Researcher: The target is a DUF2892 domain-containing protein from Clostridium, with this sequence: MEINSVDIIRELLLKDNKSKSRFIPNSLERVRKNSNYKDNLRIVNDIINNVNYYKDKDEEFINKRIYEISMEWDIERILETHASILILTGLIFGTCINRKWYLLSATAGAFLLQYAIQGWCLPIIPLRKAGVKTPYEICTEIIALKVLTYQKNN

The starting minibinder is: RKLRAILALLVLLVVAQYFKQWFKLLAKNGGGKKLAKFLMEALAKTVNKIVDKVEKKADEDEKEAVKKLKKVIKEMLEQYIKEFEELAE

Backbone model:
């Protein structure tokens, strides 16, 4: 029985869409279950299309793609970076311009906390619309590509 | 104290450039071009307000440098707005 890379993607990223998100969701699904379904579907379809494109490529080409995907910024790194920039900016502006700028730091810290607990915060909306993947989605794409190379060698 | 307004404007310049990069990424998504334009316009309005407030608080010995940096930031923002208008068209 052959394992289809696309079936792996569907099983890991699309199945179980009907369960309700929890206030403290599990680590693997927290972003997906709290994100817009259409954006999730578009990202999964992009992953599927990418894997299908590499179906006919040799192992060296697939391994190069795996490296490129592993260097992509996941949504956690982007959120952490953006929040850190806003916190530091708010501290600098709070000292240099007006004490009210410390509220920017507090707000950035609050949305980072909300993301850490729930897997969702307001800034996720444009990021998911832009196609930014979770670490789970990146890992799934890499696994699917590695399955392609395994099937070619066997 | 002497460099507070200049430091604030330099930080603002760097932060605006950083967020412009991310709005451009959003625009690459076919459905995100209008949202990217909206976000860029909001960023430009916010940055312009901050620049004006910083200029009003600038010390006399910083004033010439602050005026030059204000001009650079405003020209950069006008160019960014034009770029995102073209993308949304």
């Amino acid at each position: 029985m052959e394992i289809n890379s696309v079936d792996i993607i569907r099983e890991l990223l699309l199945k179980d869409n009907k369960s309700k998100s929890r206030f403290i969701p599990n680590s693997l699904e927290r972003v997906r279950k709290n994100s817009n379904y259409k954006d999730n579907l578009r990202i999964v379809n992009d992953i599927i299309n990418n894997v299908n494109y590499y179906k006919d490529k040799d192992e060296e080409f697939i391994n190069k793609r795996i490296y490129e995907i592993s260097m992509e910024w996941d949504i956690e790194r982007i959120l952490e970076t953006h929040a850190s920039i806003l916190i530091l900016t708010g501290l600098i502006f709070g000292t240099c311009i007006n004490r009210k700028w410390y509220l920017l730091s507090a707000t950035a810290g609050a949305f980072l906390l909300q993301y850490a607990i729930q897997g969702w915060c307001l800034p996720i909306i444009p990021l998911r619309k832009a196609g930014v993947k979770t670490p789970y989605e990146i890992c799934t794409e890499i696994i699917a590509l590695k399955v392609l190379t395994y099937q070619k060698n066997n | 104290r002497k460099l507070r307004a200049i430091l604030a404007l330099l930080v603002l310049l760097v932060v605006a450039q950083y967020f412009k990069q991310w709005f451009k990424l959003l625009a690459k998504n076919g459905g995100g071009k209008k949202l990217a334009k909206f976000l860029m316009e909001a960023l430009a309005k916010t940055v312009n307000k901050i620049v004006d407030k910083v200029e009003k608080k600038a010390d006399e010995d910083e004033k010439e440098a602050v005026k030059k940096l204000k001009k650079v930031i405003k020209e950069m923002l006008e160019q960014y707005i034009k770029e995102f208008e073209e993308l949304a068209e």

Modeller: Every structure and every effect on binding described here is computed, not measured.

Researcher: What happens when the binder takes F19Y and L35A together?

Modeller: That design ranks about level with the start, which stays the baseline. Binder F19, in helix 1, originally rests against target H82, and L35, in helix 2, against target P126. The mutations add a hydroxyl to one and shorten the other, but the variant cannot be placed reliably, so the tie does not show that those contacts survive.

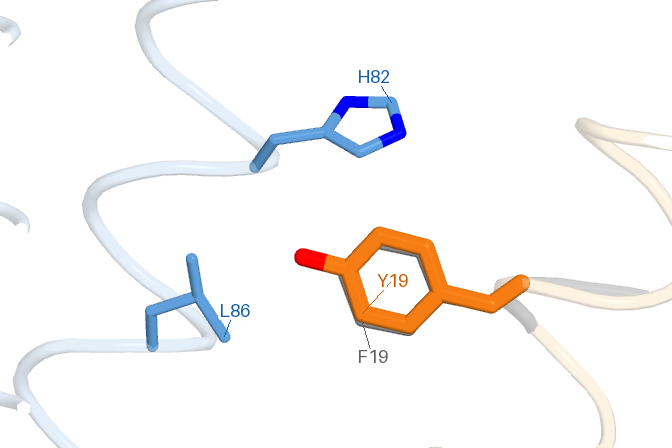
F19Y near target H82 and L86, with the variant overlaid on the earlier pose, the old side chain gray, the new one orange and target residues blue. These views use one predicted model apiece and draw its polar contacts as dashes; the description keeps to bonds found in a majority of the models.

Researcher: What about V15H, in helix 1?

Modeller: It scores below the baseline. Valine makes a nonpolar contact with target I85, which a larger, more polar histidine may suit poorly. That is an inference, since the new binding arrangement is uncertain.

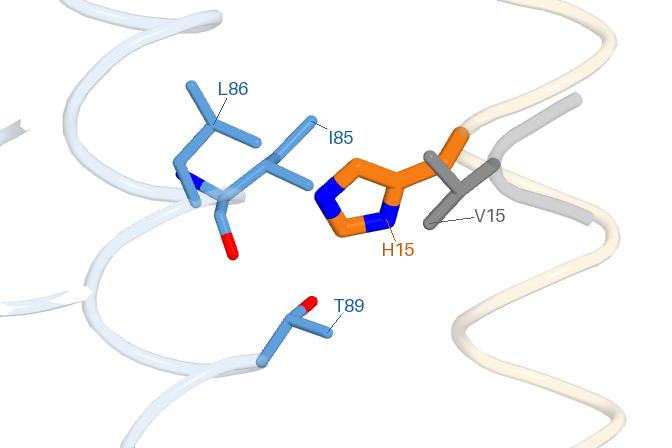
V15H with target I85, L86 and T89.

Researcher: And R4S with F19W?

Modeller: The pair is predicted to destabilize the complex. Binder R4, early in helix 1, hydrogen-bonds to the backbone of target T95 and lies against C96. Serine may lack the reach for that, while tryptophan may crowd target H82. There is no dependable structure to check, and neither mutation can be blamed alone.

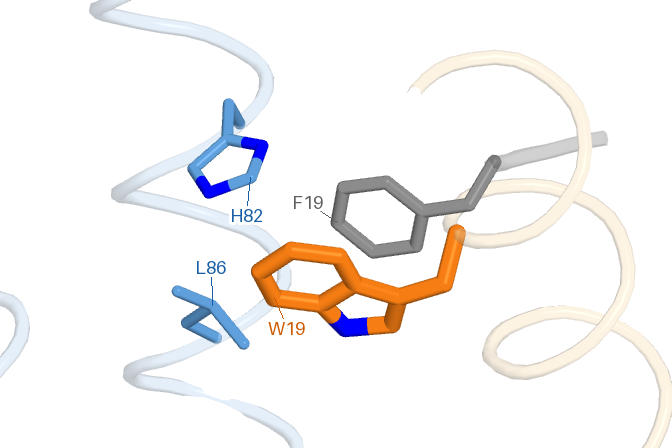
F19W beside target H82 and L86.

Researcher: How does W22F do by itself?

Modeller: It scores about the same, so the baseline keeps tryptophan. From helix 1, W22 contacts target W73, I78 and H82. Phenylalanine retains I78 and H82 and trades W73 for L127, suggesting that a smaller aromatic ring can also serve here.

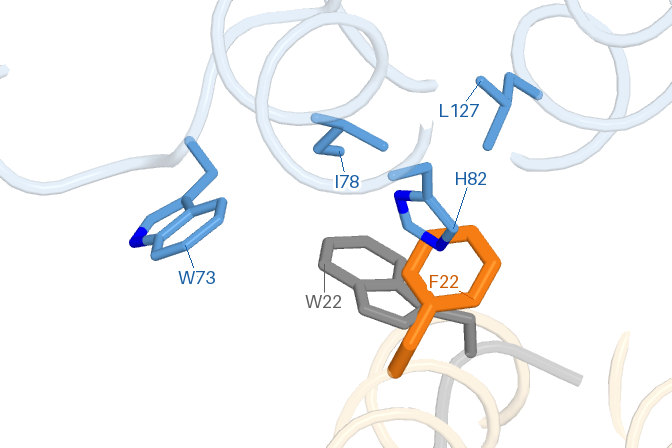
W22F among target W73, I78, H82 and L127.

Researcher: What comes of combining F19N and I50L?

Modeller: This design is predicted to bind more weakly. Asparagine removes the ring that meets target H82, and leucine moves the branch point of the helix 2 side chain that meets target W101. Either could impair packing, but the modelled placement is too uncertain to say.

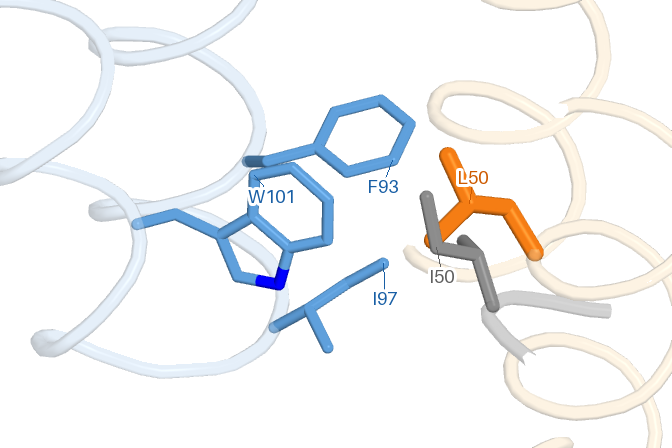
I50L with target F93, I97 and W101.

Researcher: How about L26Q with V54N?

Modeller: It ranks worse. Binder L26, in helix 1, sits against target A130, and V54, in helix 2, against target I97. Both mutations offer polar amides to nonpolar partners, a plausible cost, although their effects are not separated and no trustworthy pose emerges.

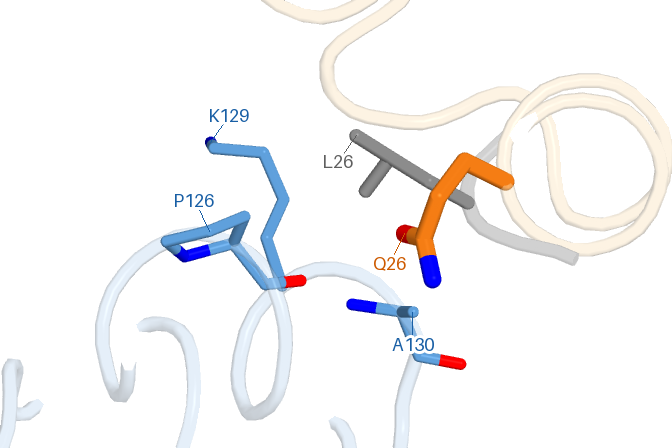
L26Q overlaid on the earlier pose, with target P126, K129 and A130.

Researcher: What do L7I and N29K do together?

Modeller: They are predicted to stabilize the complex, and both enter the baseline. In helix 1, L7 nestles against target I92 and C96, which isoleucine only grazes. In the following loop, N29 hardly reaches target A130, whereas lysine hydrogen-bonds to its backbone. The longer donor may outweigh the lighter packing, but neither mutation is tested alone.

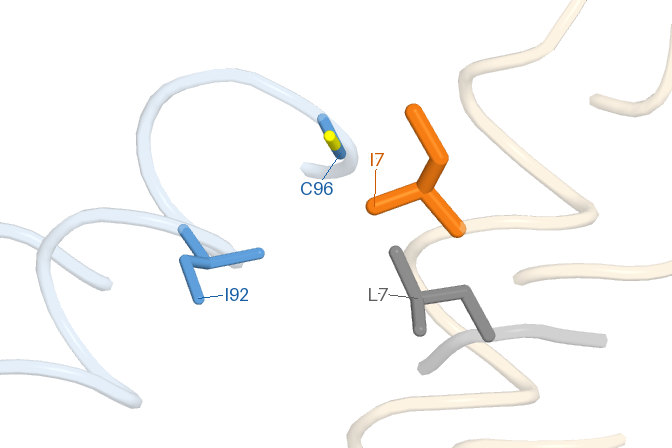
L7I next to target I92 and C96.

Researcher: And G31R, in that same binder loop?

Modeller: The design scores above the baseline and replaces it. Glycine has no lasting target contact, while arginine forms a salt bridge with target D46 and leans on A130. Those gains apparently outweigh the nearby positive charge of target R42. Elsewhere, binder V15 regains contact with target I85, and binder W22 picks up target L127.

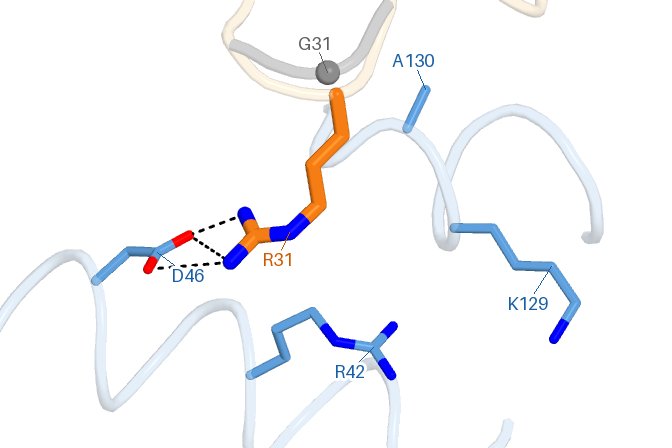
G31R with target R42, D46, K129 and A130, the old binder overlaid on the new pose.

Researcher: From there, what about L26F and R31K?

Modeller: Predicted binding is weaker. Phenylalanine makes fuller contact with target A130, which L26 by now only brushes, but lysine loses arginine's contacts with target D46 and A130. Positive charge alone may be insufficient without arginine's reach and broad hydrogen-bonding group, though L26F could also contribute.

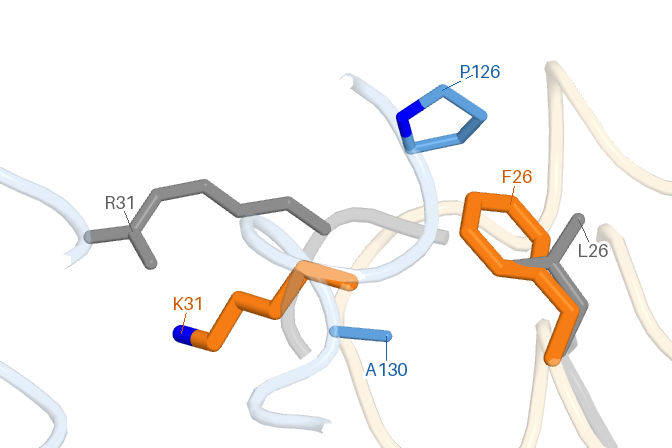
R31K and L26F with target P126 and A130, the old binder overlaid on the new pose.

Researcher: How does G32E fare alongside V54T?

Modeller: That design ranks worse. At the start of helix 2, G32 skims target A130, while glutamate lies against target K129. Threonine, more polar than valine, keeps little of the contact with target I97. Binder V15 also loses target I85, although binder F19 gains target L86 and binder K57 hydrogen-bonds to the target's I97 backbone. Lost nonpolar packing may explain the net result, without singling out either mutation.

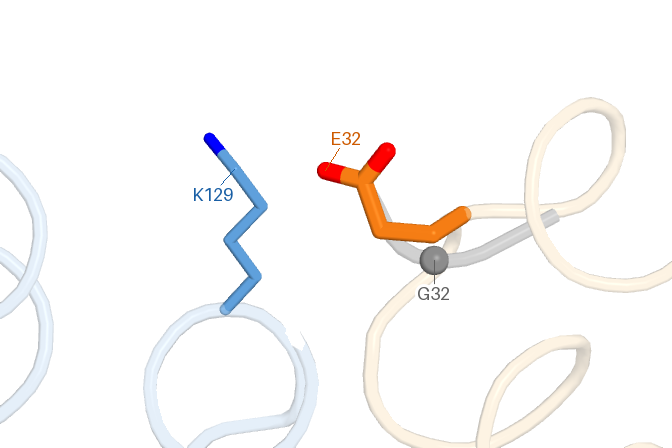
G32E near target K129, with the old binder superposed on the new pose.

Researcher: What does I50P do?

Modeller: It scores far below the baseline, where I50 contacts both F93 and W101 on the target. Proline lacks the backbone hydrogen-bond donor that a helix needs, so it may distort helix 2 as well as give up that packing. Where this variant would sit is unresolved.

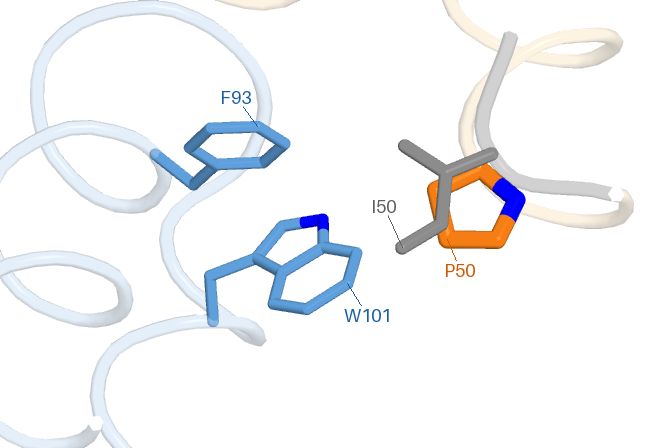
I50P with target F93 and W101.

Researcher: And G32D alone?

Modeller: It is predicted to destabilize the complex. Glycine's faint touch on target A130 disappears, and aspartate finds no steady partner. Binder W22 loses target L127 and binder I50 loses target F93, while the F19 and K57 contacts seen with G32E and V54T reappear. Both designs with an acid here rank worse, perhaps because glycine's small size or flexibility helps seat the loop.

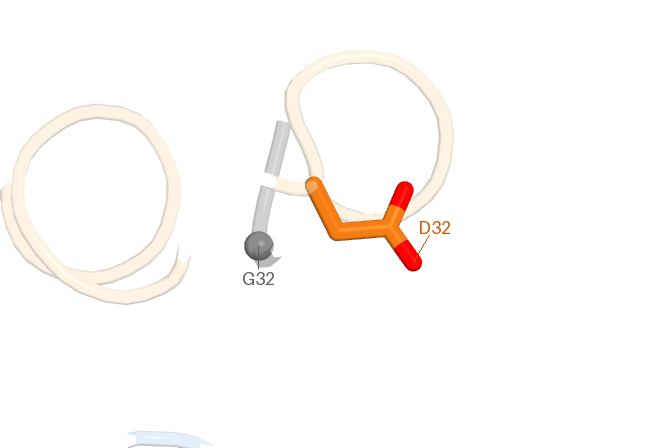
G32D with the old binder superposed on the new pose and no target residue close enough to draw.

Researcher: What happens with I6V and G30P?

Modeller: This design ranks far better and becomes the baseline. Position 6, in helix 1, has no persistent target contact before or after. Neither does G30, but proline there settles against target D46. Binder R31 gains a backbone-to-backbone hydrogen bond with target A130, and binder K57 bonds to the target's I97 backbone. Proline may hold the loop in a favorable shape, though a contribution from I6V cannot be excluded.

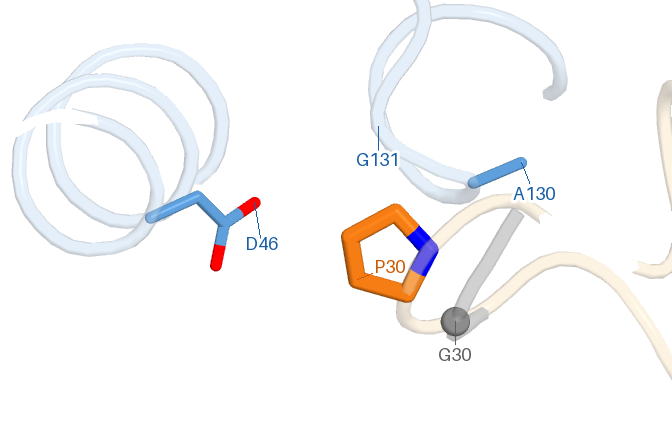
G30P with target D46, A130 and G131.

Researcher: How about V66A, in helix 3?

Modeller: Predicted binding is essentially unchanged, and valine stays. Neither side chain engages the target steadily. The hydrogen bond from binder K57 to target I97 drops out, suggesting that it matters little.

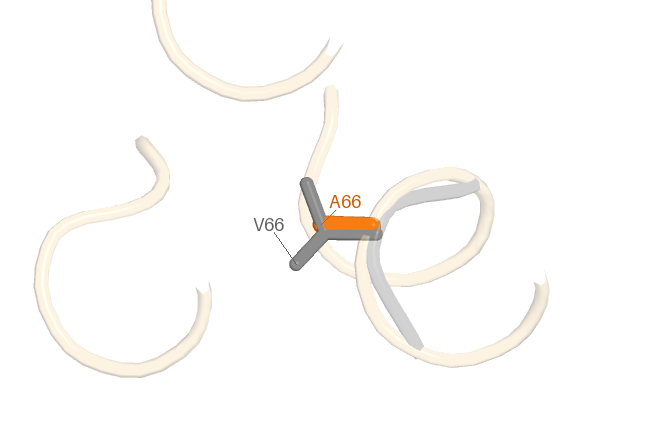
V66A, with no target residue near enough to show.

Researcher: And W22F together with K29Y?

Modeller: The design scores level with the baseline and is not carried forward. Phenylalanine keeps target I78 and H82 but loses W73 and L127. Binder K29 by now forms a salt bridge with target E72 and touches V132. Tyrosine instead lies against target E72, G131 and V132 and hydrogen-bonds to the W73 backbone, while binder L25 also gains contact with W73. The gains and losses may cancel.

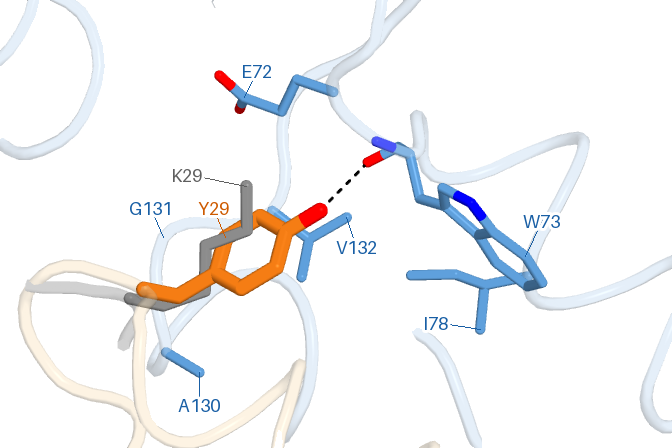
K29Y among target E72, W73, I78, A130, G131 and V132.

Researcher: Which design is best overall?

Modeller: The one carrying I6V, L7I, N29K, G30P and G31R. It ranks far better than the start, and its interface is predicted with confidence.

Its sequence is: RKLRAVIALLVLLVVAQYFKQWFKLLAKKPRGKKLAKFLMEALAKTVNKIVDKVEKKADEDEKEAVKKLKKVIKEMLEQYIKEFEELAE

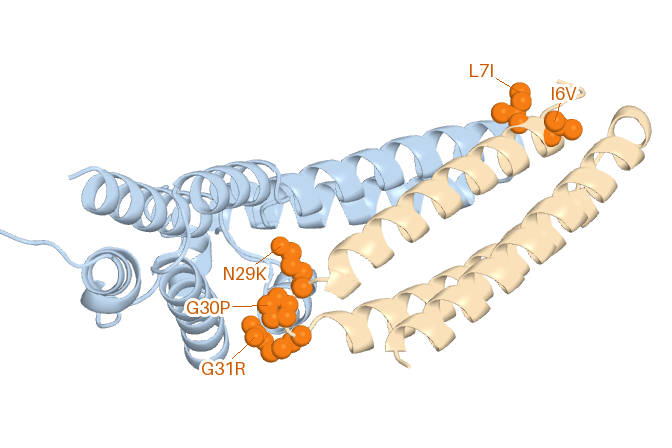
The final complex, with the target pale blue, the binder pale orange and side chains that differ from the start as orange spheres.

Researcher: What does this target want from a binder?

Modeller: The predictions favor a largely nonpolar helical face with a loop that supplies polar contacts. On helix 1, small aliphatic A8, V11 and V15 cover target I85, I92, F93 and I97. Aromatic Y18, F19 and W22 gather around target H82, with Y18 hydrogen-bonding to it, and phenylalanine is tolerated at 22. On helix 2, aliphatic I50 and V54 cover target F93, W101 and I97, while L35 meets target P126.

In the loop, the clearest preference is arginine at 31, bridging to target D46. Proline at 30 and lysine at 29, which reaches target E72, are supported only as parts of paired mutations, and tyrosine may also serve at 29.

The predictions disfavor proline at helical position 50 most strongly, and also histidine at 15 and aspartate at 32. With less certainty, because the mutations come in pairs, they argue against lysine at 31, glutamate at 32 and polar replacements for V54.